# Fitting a minibinder to acireductone dioxygenase

This site asks a binder to cover hydrophobic side chains without stranding the polar groups among them. The target is acireductone dioxygenase from *Aquifex aeolicus*, and its surface here offers a tryptophan beside a proline, strands carrying serine, aspartate and arginine, and a loop running into a partly charged helix. The structures and binding outcomes that follow all come from computation, and none has been measured.

Target sequence: MSRLRIYTESGELIKDITDPKEIAEELQKINVLFERWRANAPLKENASDEEIINAYKHEIDRLINKYGFQSYDVIAMTPEHPKKDELRQKFLKEHTHSDFEVRYFVYGDGVFYLHPNDKVYILHCTAGDLISVPPNTKHWFDMGENPNFKCIRLFTTPEGWVAEYTGSDIAEKFPKYEEVVNG

Starting binder, 68 residues: NERLKKLEGTEAGIYKKEILKIFLKLSPNGKFSEKVLDGIAFNIYAKYGEYFESPEEVKAFIKYLLAQ

This is the structural model for those sequences.
């Protein structure tokens, strides 16, 4: 199940939350959108990208209309992905984007680390979770050593895809995916 | 350039239509900056990375396809 743990920059635990409504309320305080979505139709394990998009079209269209997203796609990571280790290392570095970063987890999981001010918000996202990270929010992402997820991604502009690395090593001070999901 | 020609004739070439479709959807008015292209190339690399050596190769492949 999805879990939010909030820490000081020095690593002291402030809150530990598993209730989705409370997670959404805490993340709203830092302007991070957190929602739980439901499919309009049952999805098979081997559903195509088109079937997945159609099952969530009502939620996707709502976000497009409300926030002006331009496009969307589906991305998957598997333990067999030949670039998984390279990609993990890039995602693990603290960065910002000039636009929203929006992910909906169709299946699997991942860990978002949000560092907007003097706290670190560690969000274990699972299937059914939507997260939207606002522009210029310091964050990183850990998909684990054996990533296994599929996400719908929503986009505004291609410039917003470019990561602006902060150069900070703060991510090294916090637990990695394996400790987060097993802790 | 010879590597890029080989890519077109490999499994990456099978996906060239999809890669171009993604690019054209995201580059309105047909104009792009290097920064925009870097973002697009990385996104494609994350999705189709098994067919490419690097995001830079994806970027070069996109430019190659557009020049044809």
């Amino acid at each position: 199940m999805s879990r939010l743990r909030i820490y000081t920059e020095s690593g002291e635990l402030i809150k530990d939350i598993t209730d989705p409504k409370e997670i959404a309320e805490e993340l709203q305080k830092i302007n991070v959108l957190f929602e739980r979505w439901r499919a309009n139709a049952p999805l098979k394990e081997n559903a195509s990208d088109e079937e997945i998009i159609n099952a969530y079209k009502h939620e996707i269209d709502r976000l497009i209309n409300k926030y002006g997203f331009q496009s969307y796609d589906v991305i998957a990571m598997t333990p067999e992905h030949p670039k998984k280790d390279e990609l993990r290392q890039k995602f693990l570095k603290e960065h910002t984007h000039s636009d929203f970063e929006v992910r909906y987890f169709v299946y699997g999981d991942g860990v978002f680390y949000l560092h907007p001010n003097d706290k670190v918000y560690i969000l274990h996202c699972t299937a059914g979770d939507l997260i939207s990270v606002p522009p210029n929010t310091k964050h990183w992402f850990d998909m684990g050593e054996n990533p296994n997820f599929k996400c719908i991604r929503l986009f505004t502009t291609p410039e917003g895809w470019v990561a602006e690395y902060t150069g900070s090593d703060i991510a090294e001070k916090f637990p990695k995916y394996e400790e987060v999901v097993n802790g | 350039n010879e590597r890029l020609k080989k890519l077109e004739g490999t499994e990456a070439g099978i996906y060239k239509k999809e890669i171009l479709k993604i690019f054209l959807k995201l580059s309105p008015n047909g104009k792009f900056s290097e920064k925009v292209l870097d973002g697009i190339a990385f996104n494609i690399y994350a999705k189709y990375g098994e067919y490419f050596e690097s995001p830079e190769e994806v970027k070069a492949f996109i430019k190659y396809l557009l020049a044809q």

At the outset, the binder's helix 3 makes most of the contacts, reaching from Pro158 and Trp161 on the target across to Leu87 and Phe91. The loop after helix 3 meets target Pro82 and Lys83. Each mutant is made from, and compared with, the best design so far, which we call the template.

## 1. K35Y, F42W, Y45K and G49W

All four original residues touch the target. Binder Lys35 lies against Val162 and pairs with Glu164, Phe42 covers Leu87, Lys90 and Phe91, Tyr45 hydrogen-bonds to Glu86, and Gly49 bonds through its backbone to Lys83.

The combination is predicted to be strongly deleterious, and we keep the starting design. The mutant cannot be placed reliably on the target, so we can neither interpret its contacts nor blame one mutation.

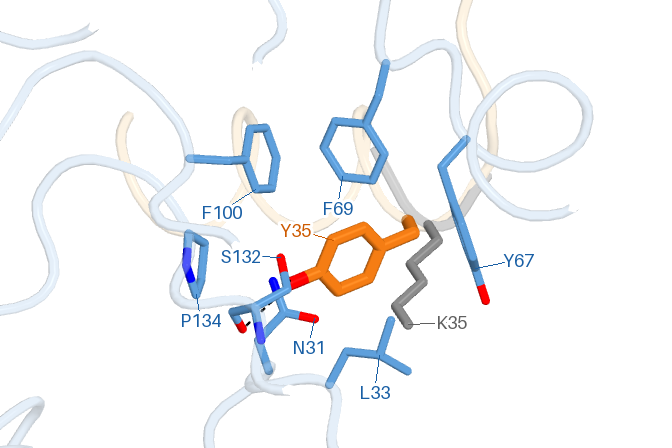
K35Y, with the old binder laid onto the new pose, the old side chain gray, the new one orange, and target residues including Tyr67, Phe69 and Phe100 blue. The close-ups each come from a single predicted structure, whose polar contacts are dashed; only those that persist from model to model count as bonds in the text.

## 2. K16T, I19R, K21S and G39A

Binder Lys16, Ile19 and Lys21, in helix 2, make no persistent target contact, while Gly39 in helix 3 grazes target Trp161 and Val162.

This mutant far outperforms the template in silico and replaces it. Ala39 rests on Trp161 and Val162, Arg19 brushes the target strands around Ser71 and Phe155, and Thr16 and Ser21 find no steady partner. Binder Tyr15 gains a hydrogen bond to target Asp73, and Phe23 meets Pro158 and Trp161. Closer engagement of helix 2 may explain the gain, but no single mutation can be credited here.

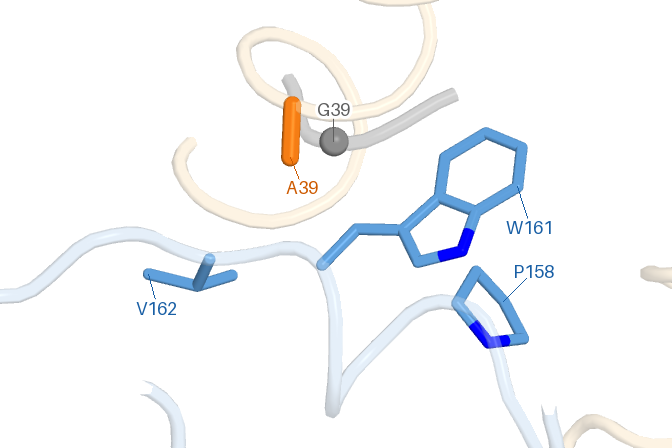
G39A with target Pro158, Trp161 and Val162.

## 3. A39G

This reversion removes the methyl group that binder Ala39 sets against target Trp161 and Val162.

It is predicted to be slightly beneficial and is carried forward. Gly39 hardly reaches either residue, but binder Arg19 now lies against Trp161, and Asn43 bonds to the tryptophan's backbone. Losing the methyl may let these neighbours settle. The previous gain evidently comes from among the helix 2 mutations.

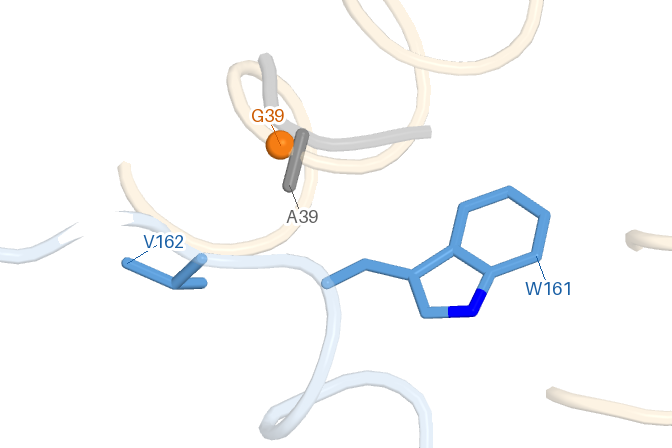
A39G with target Trp161 and Val162.

## 4. N43I

Binder Asn43, in helix 3, leans on target Trp161 and hydrogen-bonds to its backbone and to Arg153. Isoleucine is similar in length, but branched and nonpolar.

The mutation is predicted to weaken binding, so asparagine stays. Ile43 contacts target Phe155 and Trp161 and has a backbone hydrogen bond with Arg153, but the bond to Trp161 is gone. Added hydrophobic contact apparently does not repay the loss of the amide.

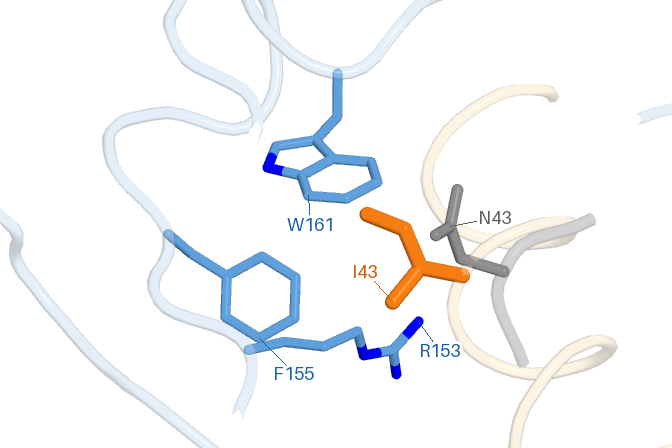
N43I with target Arg153, Phe155 and Trp161.

## 5. R19H

In the template, binder Arg19 reaches from helix 2 to hydrogen-bond with target Ser71 and lie against Trp161.

Histidine underperforms slightly in silico and is not retained. It only skims target Ser71, Tyr72 and Phe155, probably because it is too short to span the hydroxyl and the tryptophan ring as arginine does.

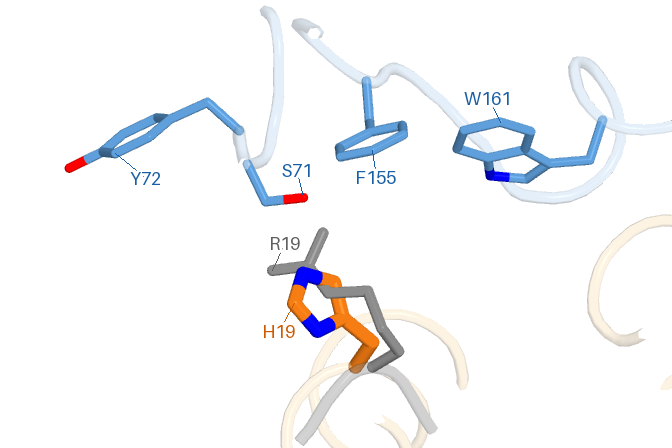
R19H with target Ser71, Tyr72, Phe155 and Trp161.

## 6. P55K

Binder Pro55, in helix 4, makes only glancing contact with target Glu86.

Lysine here is predicted to be deleterious, and the template stands. Lys55 forms no salt bridge or other lasting target contact, while binder Arg19 loses its hold on Ser71 and Trp161. The local contacts do not explain this result, though proline's rigidity may help shape the binder.

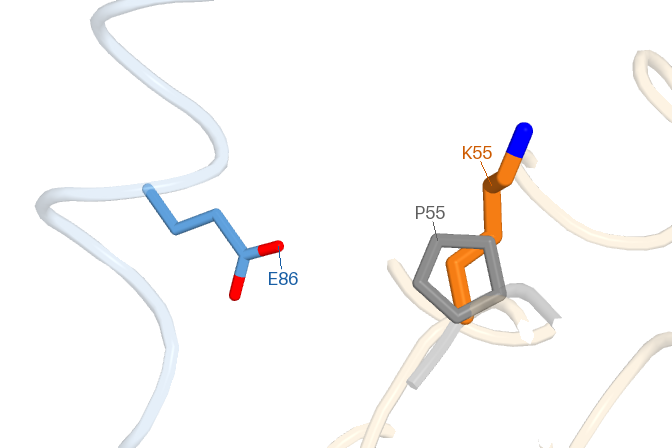
P55K with target Glu86.

## 7. F23E

Binder Phe23, in helix 2, sits against target Pro158 and Trp161. The mutation trades its aromatic ring for a carboxylate.

The exchange is predicted to strengthen binding, and this mutant becomes the template. Glu23 gives up Pro158 but stays against Trp161 and hydrogen-bonds to it, while binder Arg19 gains contact with Phe155. Tryptophan's indole NH is a donor, so the likely advantage is an acceptor that phenylalanine cannot supply.

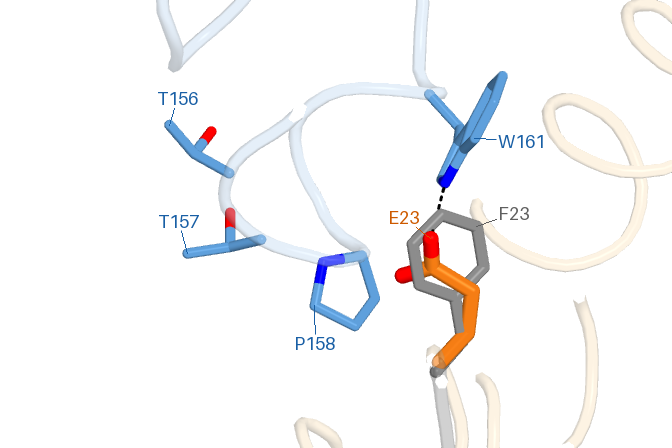
F23E with target Thr156, Thr157, Pro158 and Trp161.

## 8. I40V

Binder Ile40 touches target Trp161 from helix 3. Valine keeps the branching with one carbon fewer.

The change is predicted to be neutral, and we keep isoleucine. Val40 still reaches Trp161, which suggests that the extra carbon contributes little.

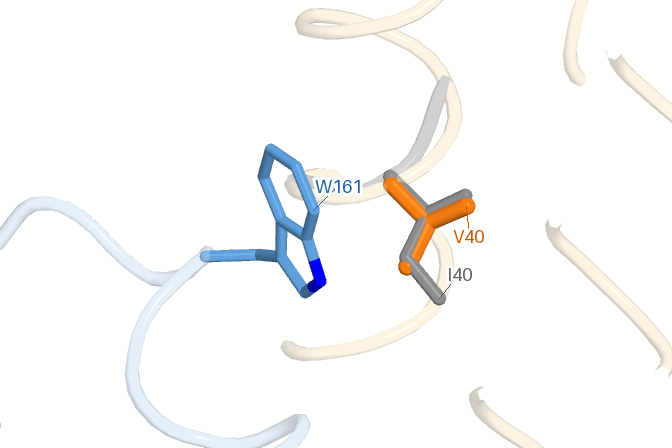
I40V with target Trp161.

## 9. R19L, G39W, Y45D and A46Y

Binder Arg19 contacts target Ser71, Phe155 and Trp161, and Gly39 just brushes that tryptophan. Farther along helix 3, Tyr45 lies across target Lys83, Glu86 and Leu87, while Ala46 touches Leu87 and bonds through its backbone to His81.

In silico, this mutant underperforms by a wide margin and is set aside. Trp39 does cover target Phe155, Pro158 and Trp161, and Tyr46 reaches Ile75, Met77 and Phe91 and bonds to Arg103. However, Leu19 disengages, binder Glu23 loses Trp161, and Asp45 pairs with target Lys83 while approaching the like charge of Glu86. These costs plausibly outweigh the new aromatic contacts, though we cannot apportion them.

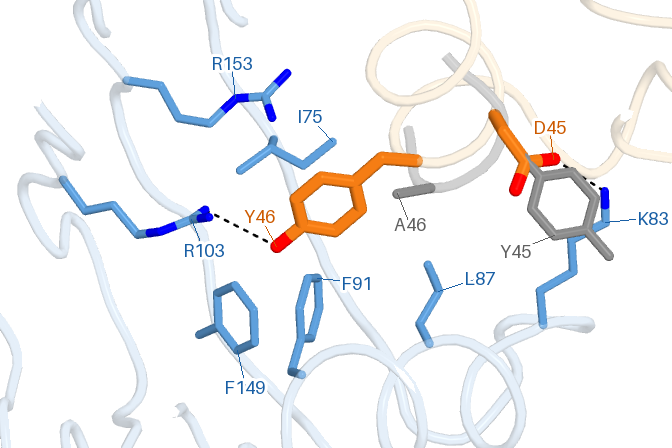
A46Y and Y45D with target residues including Lys83, Leu87, Phe91 and Arg103.

## 10. F52E

Binder Phe52, in the loop after helix 3, engages the target only by a backbone hydrogen bond to Lys83.

Glutamate is predicted to weaken binding greatly, so Phe52 remains. The backbone bond survives, leaving the result unexplained by this residue's contacts. Elsewhere, binder Tyr15, Arg19 and Lys47 lose packing against the target strands. Perhaps the phenyl ring supports the binder's own fold.

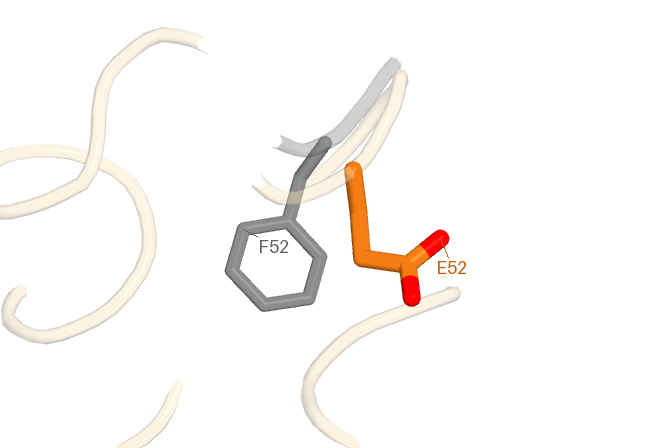
F52E, with no target residue near enough to be drawn.

## 11. L26T, V36I, I40F and Y45D

Binder Leu26, in helix 2, meets target Gln70 and Pro158. In helix 3, Val36 meets Pro158 and Glu159, Ile40 touches Trp161, and Tyr45 spans Lys83, Glu86 and Leu87.

Together the mutations are predicted to be deleterious, and none is kept. Ile36 and Phe40 both contact target Pro158, but Thr26 only grazes it. Asp45 again forms a salt bridge with Lys83, giving up tyrosine's packing and its hydrogen bond to Glu86. Reduced coverage at positions 26 and 45 is a reasonable suspect, although neither change is isolated.

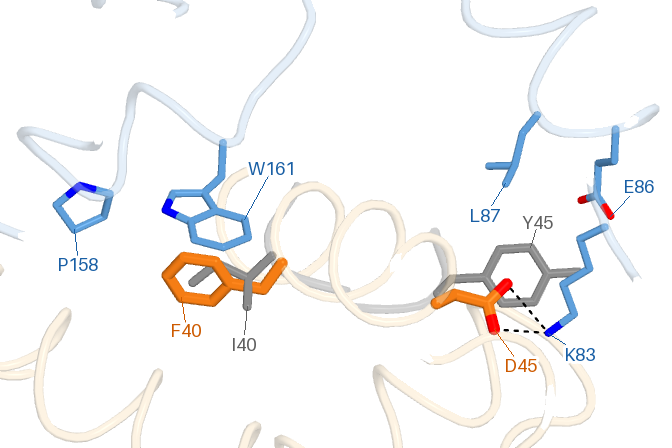
Y45D and I40F with target Lys83, Glu86, Leu87, Pro158 and Trp161.

## 12. N43W

Binder Asn43, which bonds to target Arg153 and touches Trp161, now gives way to a large aromatic residue.

The mutant underperforms in silico, leaving the template unchanged. Trp43 contacts target Ile75, Phe91, Arg153 and Trp161, but makes no hydrogen bond to the arginine. As with isoleucine, the inference is that a compact polar group suits this spot better than extra hydrophobic surface.

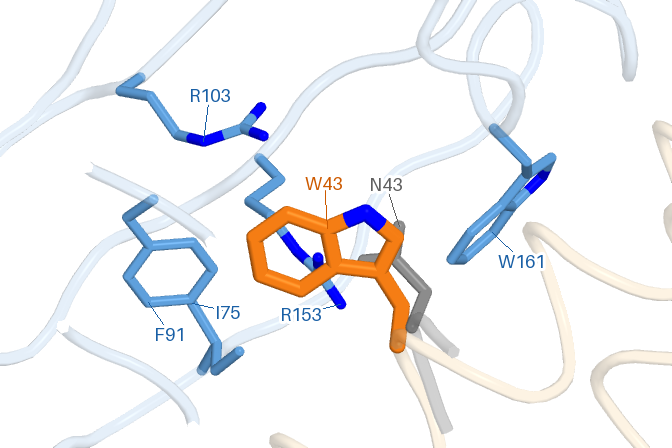
N43W with target Ile75, Phe91, Arg103, Arg153 and Trp161.

## 13. E23M

Binder Glu23 both rests on target Trp161 and hydrogen-bonds to it. Methionine offers similar reach without the charge.

Binding is predicted to weaken, and glutamate stays. Met23 contacts Pro158 and Trp161 much as phenylalanine does, with no hydrogen bond. Both nonpolar residues therefore trail glutamate, supporting the idea that the polar interaction matters.

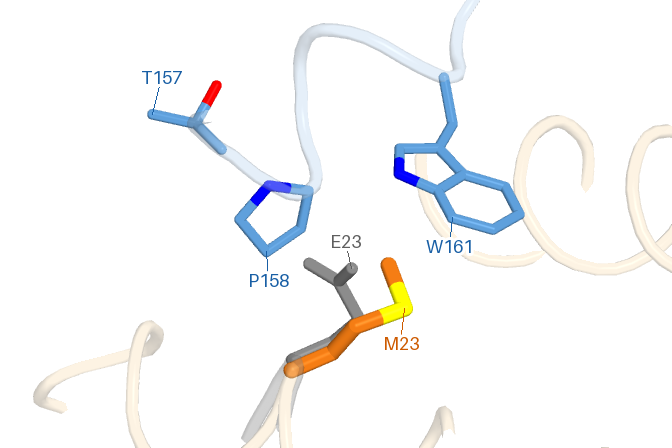
E23M with target Thr157, Pro158 and Trp161.

## 14. V36N

Binder Val36 sits against target Pro158 and Glu159. Asparagine puts an amide in roughly the same space.

This mutation is predicted to be deleterious and is dropped. Asn36 gains a hydrogen bond to Glu159 but leaves Pro158, and target Trp161 loses both its contact with binder Arg19 and its bond to Glu23. The new bond seems a poor trade for the fit around the proline and tryptophan.

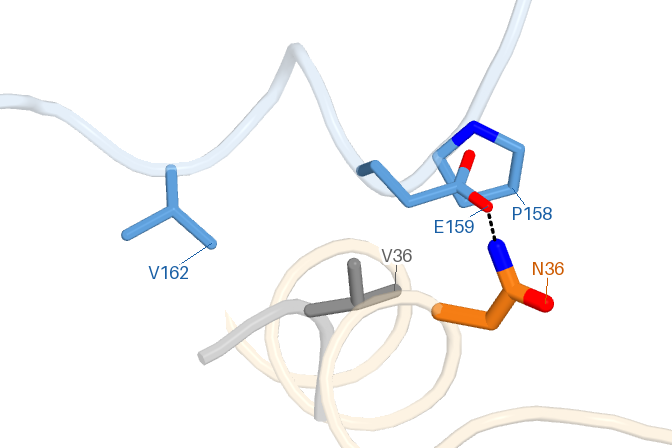
V36N with target Pro158, Glu159 and Val162.

## 15. R19I

Here binder Arg19, bonded to target Ser71 and lying against Phe155 and Trp161, reverts to the starting isoleucine.

The reversion is predicted to weaken binding sharply, so arginine is retained. Of those partners, Ile19 keeps only Trp161. This single change suggests that I19R supplies much of the gain in mutant 2. Reach and polarity probably both count, since the shorter but polar histidine costs far less in its own template.

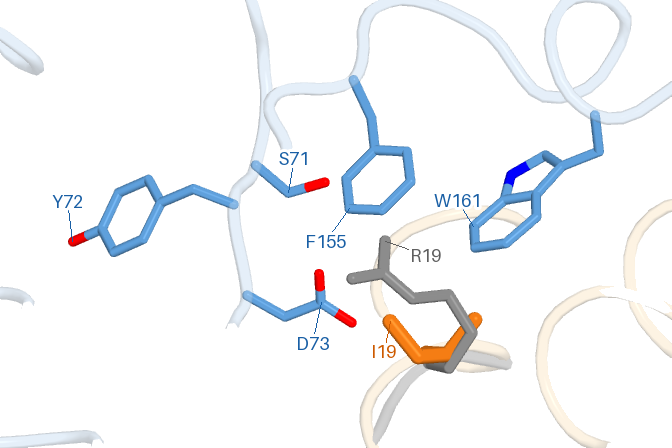
R19I with target Ser71, Tyr72, Asp73, Phe155 and Trp161.

## 16. G49K

Binder Gly49, in the loop leaving helix 3, makes a backbone hydrogen bond to target Lys83.

Lysine is predicted to be strongly deleterious, and the template keeps glycine. Lys49 lies along target His81, Pro82 and Lys83, but the backbone bond disappears. Glycine may permit a turn that other residues find strained, and a positive charge near Lys83 could add to the cost.

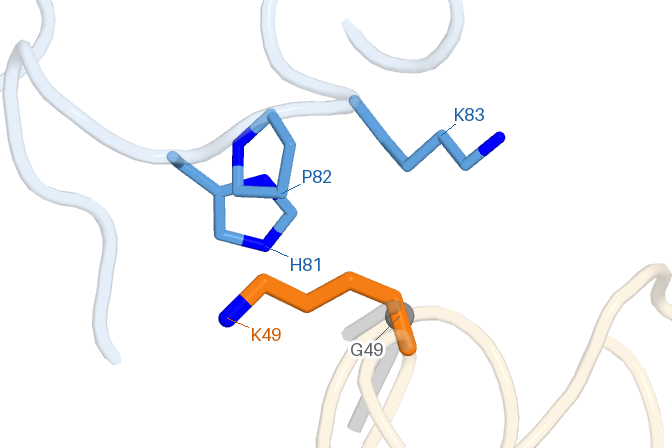
G49K with target His81, Pro82 and Lys83.

## 17. V36H

Histidine replaces binder Val36, bringing a polar ring to the contact with target Pro158 and Glu159.

The mutant underperforms the template in silico and is not adopted. His36 retains both contacts and adds a hydrogen bond to Glu159. Yet, as with asparagine, binder Arg19 slips off target Trp161 and Glu23 loses its bond to it. Both polar replacements may shift the binder enough to disturb helix 2.

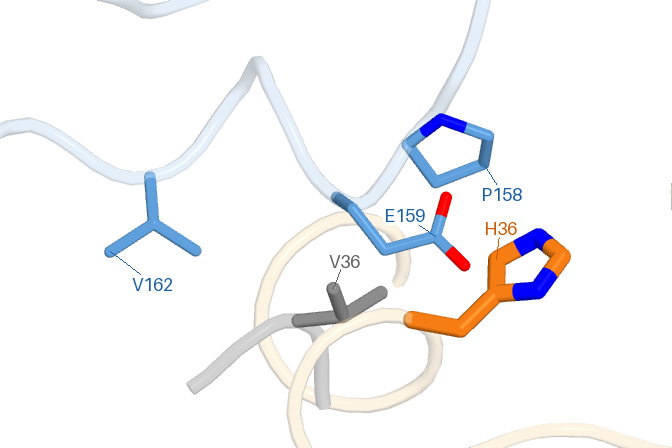
V36H with target Pro158, Glu159 and Val162.

## The resulting design

The best design overall is mutant 7, which far outperforms the starting binder in silico and has a confidently modelled interface. It carries K16T, I19R, K21S and F23E, all in helix 2.

Final sequence: NERLKKLEGTEAGIYTKERLSIELKLSPNGKFSEKVLDGIAFNIYAKYGEYFESPEEVKAFIKYLLAQ

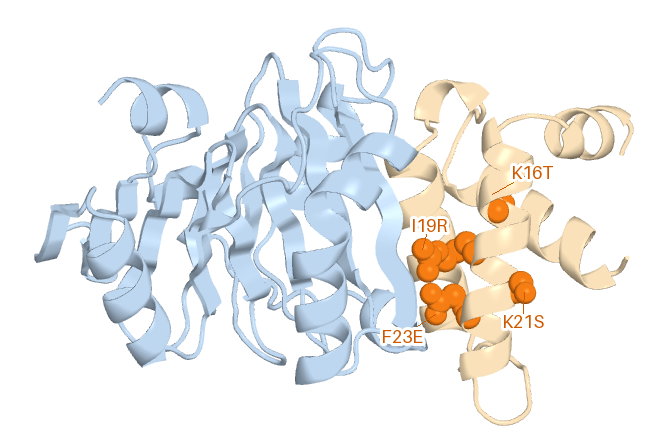
The whole final complex, with the target pale blue, the binder pale orange, and side chains that differ from the start as orange spheres.

## What this target wants from a binder

The predictions favor surrounding target Trp161 with side chains that both pack and hydrogen-bond. That means a long, polar arginine at binder position 19 to reach Ser71, glutamate at 23 to bond with the tryptophan itself, and a compact asparagine at 43 to meet Arg153. The hydrophobic alternatives tried at these positions all fare worse. Nearby, the models accept isoleucine or valine at 40, slightly prefer glycine to alanine at 39, and favor valine over asparagine or histidine at 36, where it joins binder Leu26 against target Pro158.

Across the rest of the modelled site, binder Tyr15 and Lys47 bond to the target strand at Asp73 and Val74, Lys35 pairs with Glu164, and Phe42 and Tyr45 cover the target helix around Leu87, although none of these is tested alone. The predictions also favor keeping binder Gly49, Phe52 and Pro55, probably for the shape they maintain. They argue against putting charged residues at those three positions, and against gaining bulk or a new hydrogen bond at the expense of the polar contacts around Trp161.